Substitutions in a nanobody against a bacterial NifU N-terminal domain protein

The target, a bacterial NIF system FeS cluster assembly protein containing a NifU N-terminal domain, had this sequence: MQKNEYAENTDSLQKPKNMYRMNDPDGSAYIKGLCGDSMEMYLVIQDDFVKETSFFTDGCTVSIACGATVTMLAKGKRVMDVLRLSPADVLAVLPDLPEGNVHCAILAIMTLHKALADYLLSRQA

The starting binder was a nanobody (VHH): QVQLQESGGGLVQAGGSLRLSCAASGSISDYYSMTWYRQAPGKQREWVATMIDDDFFMYASSVEGRFTLSRDNAKNTVYLQMNSLKPEDTAVYYCNLTQGGNSYWGQGTQVTVSS

Predicted complex (target, then binder):
Amino acid sequence: MQKNEYAENTDSLQKPKNMYRMNDPDGSAYIKGLCGDSMEMYLVIQDDFVKETSFFTDGCTVSIACGATVTMLAKGKRVMDVLRLSPADVLAVLPDLPEGNVHCAILAIMTLHKALADYLLSRQA
Amino acid sequence: QVQLQESGGGLVQAGGSLRLSCAASGSISDYYSMTWYRQAPGKQREWVATMIDDDFFMYASSVEGRFTLSRDNAKNTVYLQMNSLKPEDTAVYYCNLTQGGNSYWGQGTQVTVSS
């Protein structure tokens, strides 16, 4: 097995359809990670379930894969179950992630949780 | 509960092609990922390709350009088109489905590439 399993030439890669900045989300967040990459998460929540998700990142292919994975894992879940998602869940979907890129999974999960916190705070009476 | 059934394996000459299928049944979410792994005798399981949801595809460098993932519009079957097969592609191929934080495995399908 060769190192660096993810392609470096991303100019022609399809981007996930949910990679966009959402207008009028129920919760959103932005985090600039320690590596300089940023991640944005957007949630639409209905009846205590995540109905739609989107993300945006200025990072590499791995950051895109992490954002796609985290939003896929969150979609359709009850809000409280989203809190149980961890970087380990992302790593289980994205096999053989290089050690130097594990922080991308961490960043994506942190941003998701912050977006969820944003939702929870905004709905308080 | 999710059940996965791989099919399409077989014996093929080097340079040939096979199309593997992974059909999912049971309580299938609209949002899932599907990964193909392979395992040759005496070796550890190896990642081959992953589809995240239905529009983002990643491939191991050993198969990039030769293998292609695609999905049935019904969203319950994922295909792995394997072209330009080499003897080192010989393995049992497994599909794995991840949805809602849970992981499910098929039983595998044998691919044998003769030189």

The site joined a largely hydrophobic helical surface of the target, including Ile64, Ala65, Ala68, Met72 and Val93, to loops carrying Pro16, Lys17, Lys77, Leu94 and Pro95. The structures and binding effects described here, however plausible, were computed and never measured. Residues are numbered sequentially along each chain, without an antibody scheme. Every substitution was made in the binder, on the best design so far, called the parent.

The first design combined p.Tyr31Arg in CDR1 with p.Ile52Leu in CDR2. Tyr31 had rested against target Lys75, and Ile52 against target Ala68 and Met72. Predicted binding deteriorated relative to the parent, and no reliable pose emerged. Arginine may have been repelled by the lysine, or leucine's different branching may have fitted the helix poorly.

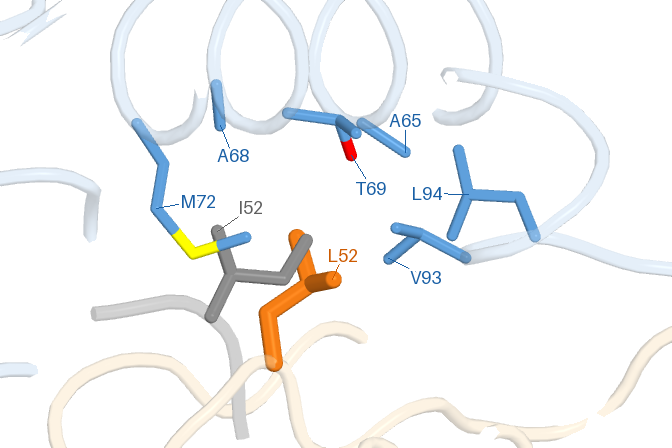
The p.Ile52Leu substitution near target Ala68 and Met72, with the old side chain gray, the new one orange and target residues blue. Only one of the repeated predictions is pictured each time, with dashes for its possible hydrogen bonds; the text goes by what most predictions agree on, which may be fewer bonds.

Next, p.Tyr31Ser accompanied p.Asp55Asn in CDR2, where the aspartate lay against target Pro16 and Lys17. The modelled interaction was strengthened, and this design became the parent. Ser31 only grazed the target, while Asn55 kept the packing and hydrogen-bonded to target Asn18 and the Lys17 backbone. An amide can donate hydrogen bonds as well as accept them, which may suit this loop, though either substitution could have contributed.

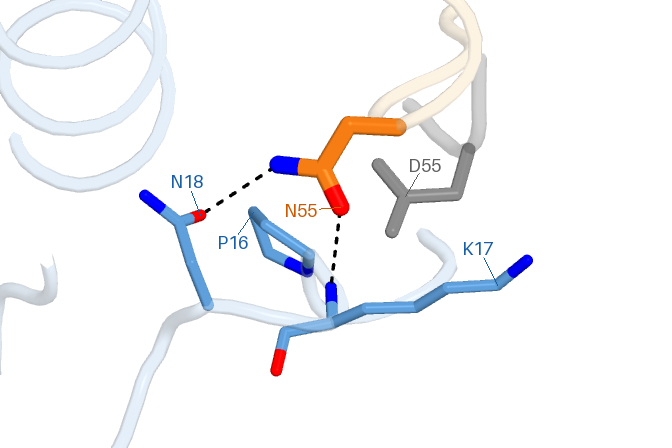
The p.Asp55Asn substitution beside target Pro16, Lys17 and Asn18.

Another design paired p.Ser33Ala with p.Phe57Ile. Ser33 had contacted target Met72, and Phe57 had brushed target Leu13 and Gln14. The binder was expected to bind about as tightly, so the parent stayed. Both new side chains made only faint contact. Binder Asp53 gained a hydrogen bond to the target Lys17 backbone as Asn55 lost one, perhaps offsetting it.

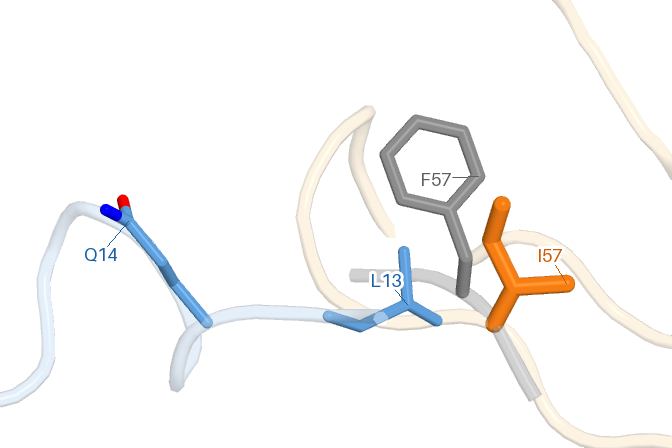
The p.Phe57Ile substitution near target Leu13 and Gln14.

The substitutions p.Tyr32Lys and p.Ile52Thr altered two neighbors of target Met72, which Tyr32 skimmed and Ile52 pressed against. Together they severely hindered predicted binding and left no dependable pose. A charge and a hydroxyl near a hydrophobic patch could each have been costly.

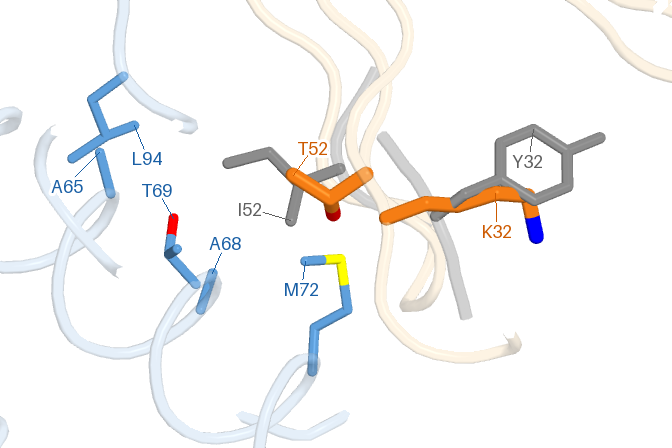
The p.Ile52Thr and p.Tyr32Lys substitutions overlaid on the parent's pose, near target Ala68 and Met72.

In CDR3, p.Thr98Ile replaced a threonine that sat against target Val93. Predicted binding improved greatly, making this the parent. Ile98 reached target Ala92 as well as Val93, and hydrogen bonds appeared between binder Ser31 and the target Met72 backbone, and between the binder Phe57 backbone and target Gln14. Isoleucine keeps threonine's branching but trades the hydroxyl for hydrocarbon, probably a better match for these nonpolar neighbors.

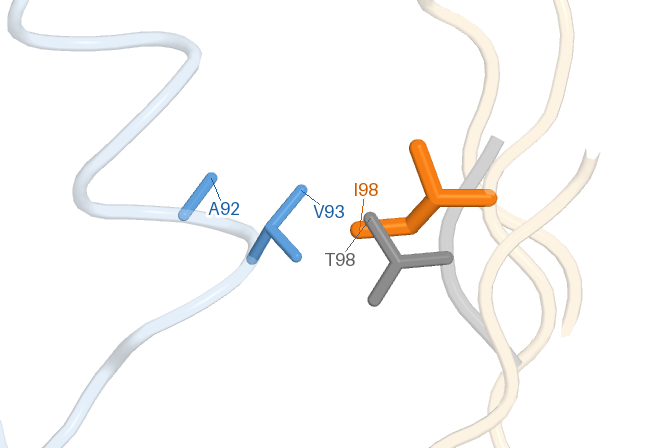
The p.Thr98Ile substitution beside target Ala92 and Val93.

With p.Asp54Glu, a CDR2 side chain that lightly touched target Lys17 grew by one carbon. The computed interaction was weakened. Glu54 remained just as peripheral, but binder Ser31 and Asn55 lost their hydrogen bonds to the target backbone, suggesting that the longer residue unsettled the fit.

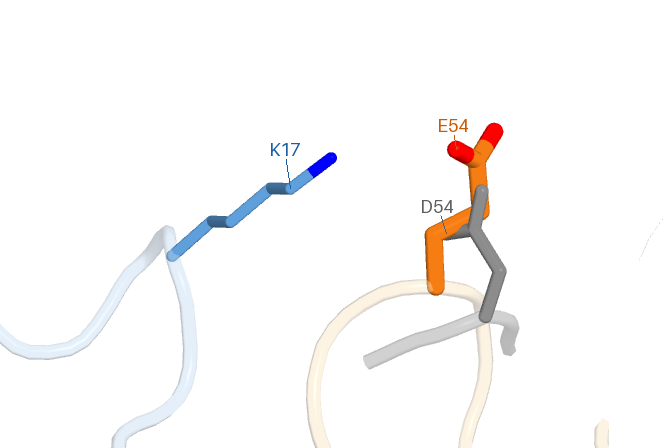
The p.Asp54Glu substitution near target Lys17.

Then p.Ser33Ala was tried alone, again at the contact with target Met72. The binder was expected to bind about as tightly, and the parent was retained. Alanine made the same contact, so the serine hydroxyl apparently added little.

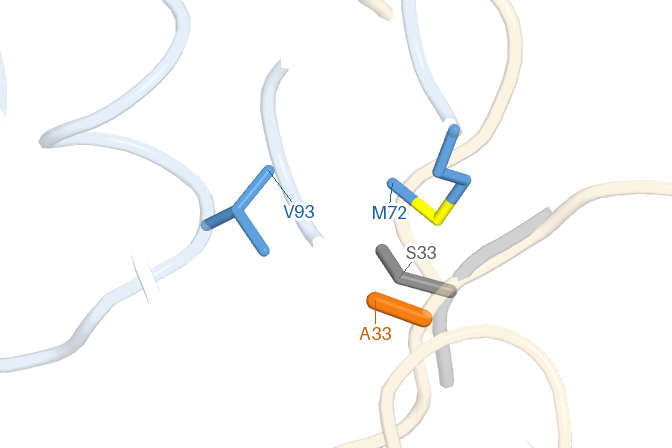
The p.Ser33Ala substitution near target Met72 and Val93.

The following design carried p.Phe57Lys and p.Gly100Arg. Phe57 had packed against target Gln14 and bonded to it through its backbone, while Gly100 in CDR3 just reached target Lys77. The pair hindered predicted binding. Arg100 met target Gly76 and made a backbone hydrogen bond to Lys77, but Lys57 scarcely touched Gln14, and binder Ile52 and Asn55 lost contacts. The new contacts apparently could not repay those losses.

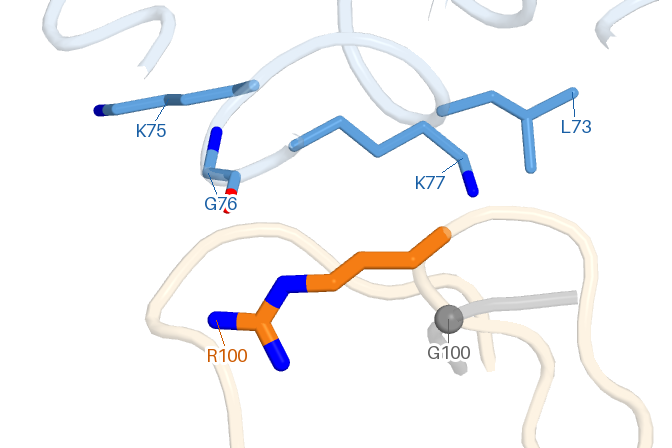
The p.Gly100Arg substitution near target Gly76 and Lys77.

Next came p.Met58Leu with p.Gly100Gln. Met58 in CDR2 had lain against target Tyr6, Ala65 and Leu94, and Gly100 at the edge of target Lys77. Predicted binding improved, and both passed into the new parent. Leu58 and Gln100 touched the target only lightly, although binder Ile52 gained contact with target Leu94. Shorter leucine may have let that neighbor settle, but this pair could not assign the credit.

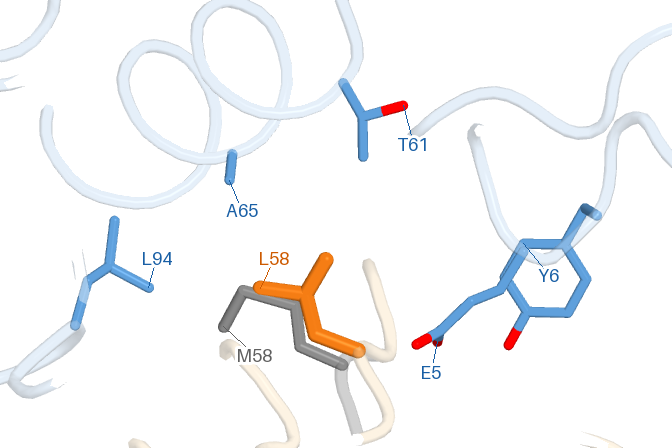
The p.Met58Leu substitution among target Tyr6, Thr61, Ala65 and Leu94.

By now Ile52 nestled among target Ala65, Ala68, Met72 and Leu94, and p.Ile52Met changed it alone. The modelled interaction was greatly weakened, with no trustworthy pose. Methionine is hydrophobic too, so this hollow probably needed isoleucine's compact, branched shape.

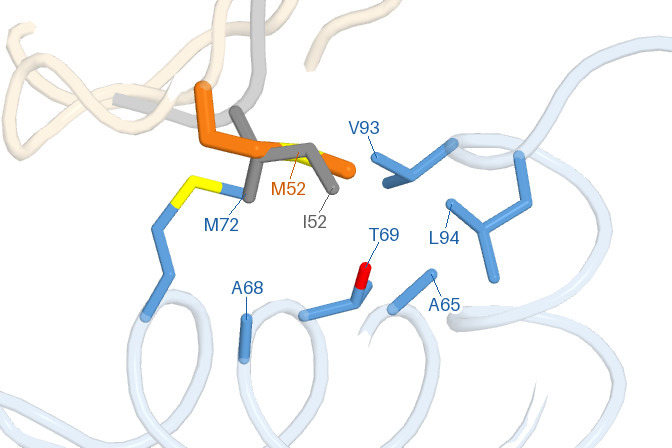
The p.Ile52Met substitution among target Ala65, Ala68, Met72 and Leu94.

A further design joined p.Ser29Pro in CDR1 to p.Gln100Asn. Ser29 had no consistent target contact, and Gln100 grazed target Lys77. The binder was expected to bind more tightly and became the parent. The contacts were unchanged and did not explain the gain, though proline might have stiffened CDR1.

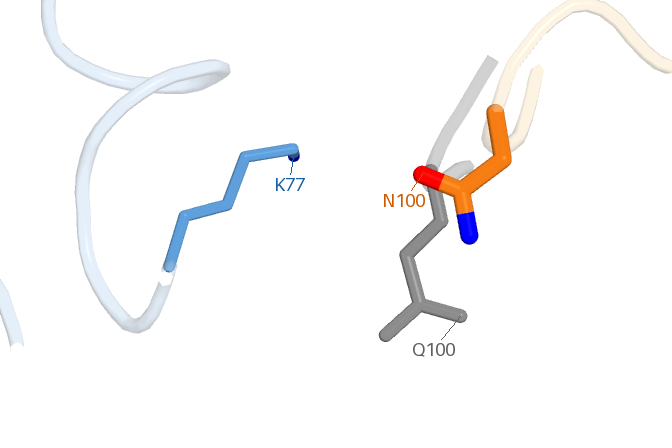
The p.Gln100Asn substitution near target Lys77.

The pair p.Ile52Lys and p.Phe56Leu changed both the residue in the hollow and the CDR2 ring lying against target Gln14, Pro16, Ile64 and Ala65. It badly hindered predicted binding, and the pose became uncertain. Burying a charge is usually expensive, and leucine offers less surface than phenylalanine, so both were suspects.

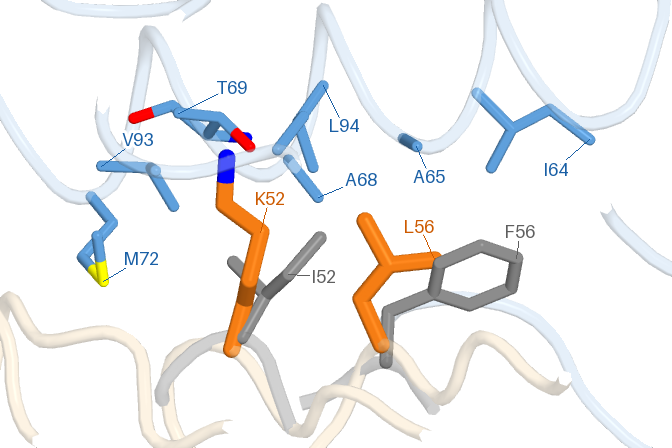
The p.Phe56Leu and p.Ile52Lys substitutions overlaid on the parent's pose, near target Ile64, Ala68 and Met72.

Then p.Ser31Lys was combined with p.Phe56His. Ser31 had only skimmed target Met72, while Phe56 spanned target Pro16 and Ile64. Predicted binding deteriorated sharply, again without a reliable pose. Histidine's smaller, polar ring may have suited those nonpolar partners poorly, although the lysine could share the blame.

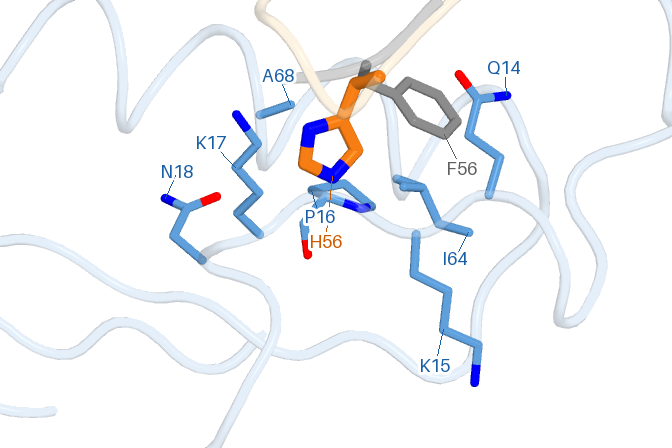
The p.Phe56His substitution overlaid on the parent's pose, near target Gln14, Pro16 and Ile64.

In another design, p.Ile52Pro revisited the hollow, alongside p.Tyr59Phe at a residue whose backbone hydrogen-bonded to that of target Ala7. The computed interaction was greatly weakened. Pro52 retained only target Leu94, Phe59 lost the backbone bond, and binder Asp53, Asp54 and Asn55 each lost a contact. Proline plausibly distorted CDR2 while leaving the hollow underfilled.

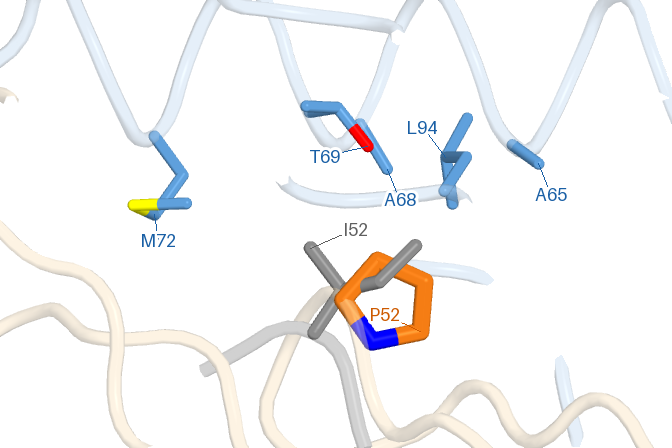
The p.Ile52Pro substitution near target Ala68, Met72 and Leu94.

The substitution p.Asp54Glu returned, now with p.Phe56Ile. The Asp54 backbone had bonded to target Lys17, and Phe56 had covered target Gln14, Pro16, Ile64 and Ala65. The binder was expected to bind far less tightly. Glu54 lost steady contact, Ile56 exchanged Gln14 and Ala65 for target Ala68, and binder Phe57 and Ser61 lost backbone hydrogen bonds. Glutamate had already been unfavorable alone, and losing the flat ring probably added to the cost.

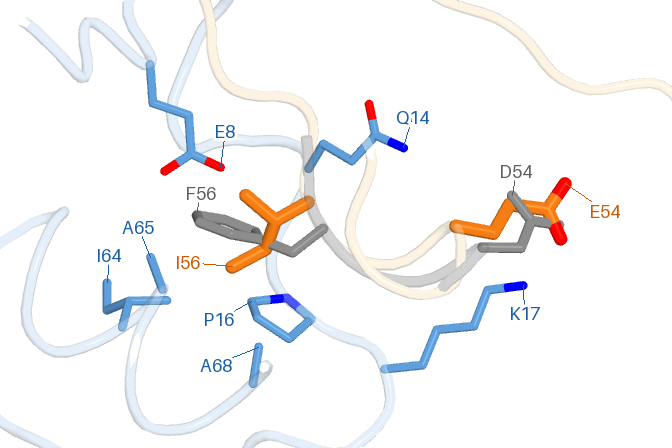
The p.Phe56Ile and p.Asp54Glu substitutions near target Pro16, Lys17 and Ile64.

The reversion p.Leu58Met replaced a leucine that now rested on target Tyr6 and Ala65. It hindered predicted binding. Methionine touched the same residues, so the contacts offered no explanation, but this isolated change supported leucine, perhaps because it has less flexibility to lose on binding.

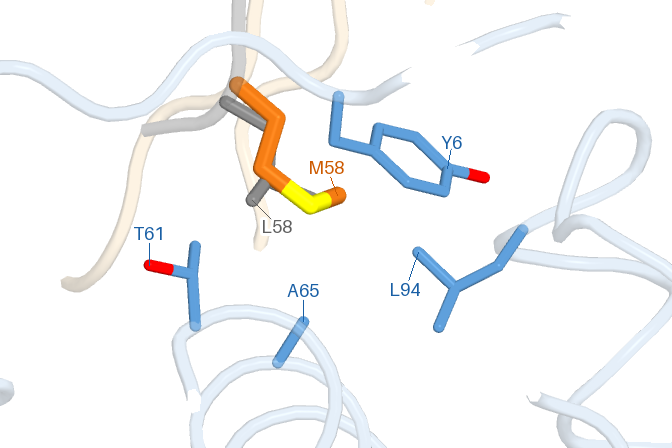
The p.Leu58Met substitution near target Tyr6 and Ala65.

Another design coupled p.Asn55Thr with p.Gly101Thr. Asn55 had packed against target Pro16 and bonded to Asn18 and the Lys17 backbone, whereas Gly101 in CDR3 had no lasting contact. Predicted binding deteriorated relative to the parent. Thr101 reached target Asp89, but Thr55 packed without hydrogen bonding, and binder Asp54 lost its bond to target Lys17. Threonine was probably too short to replace the amide, though its effect was not isolated.

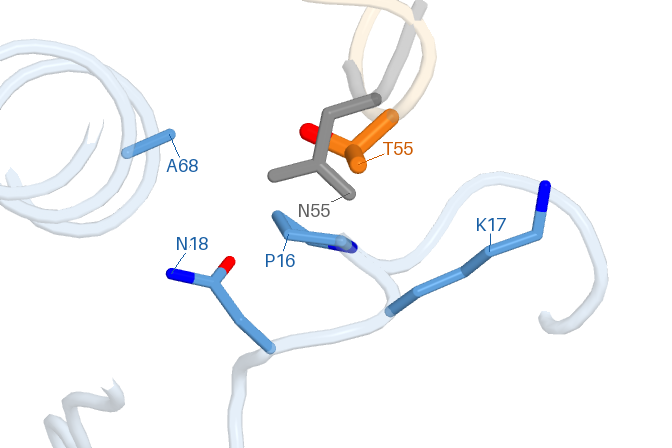
The p.Asn55Thr substitution beside target Pro16, Lys17 and Asn18.

The best design overall carried p.Ser29Pro, p.Tyr31Ser, p.Asp55Asn, p.Met58Leu, p.Thr98Ile and p.Gly100Asn. It was predicted to bind far better than the starting nanobody, with a confidently modelled interface.

Its sequence was: QVQLQESGGGLVQAGGSLRLSCAASGSIPDSYSMTWYRQAPGKQREWVATMIDDNFFLYASSVEGRFTLSRDNAKNTVYLQMNSLKPEDTAVYYCNLIQNGNSYWGQGTQVTVSS

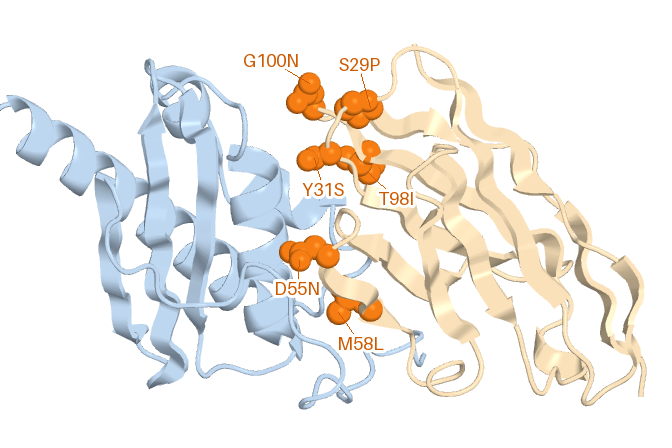
The whole final complex, with the target pale blue, the binder pale orange and side chains that differ from the start as orange spheres.

Against this target, the predictions favored a closely fitted hydrophobic core in CDR2: Ile52 among target Ala65, Ala68, Met72 and Leu94, Phe56 across target Pro16 and Ile64, and Leu58 beside target Tyr6. Beside that core, they favored the amide of Asn55 at target Lys17 and Asn18, and the short Asp54. In CDR3, nonpolar Ile98 facing target Ala92 and Val93 gave the clearest single gain, though its packing was not evident in the final model. Binder Trp47, Tyr59 and Ser61 helped hold target residues 4 to 7, partly through backbone hydrogen bonds, while binder position 33 accepted serine or alanine.

The predictions argued against lengthening Asp54 or replacing Ile52, even with another hydrophobic residue. Every design that replaced Phe56 or introduced lysine or arginine also fared worse, although those substitutions were always tested in pairs.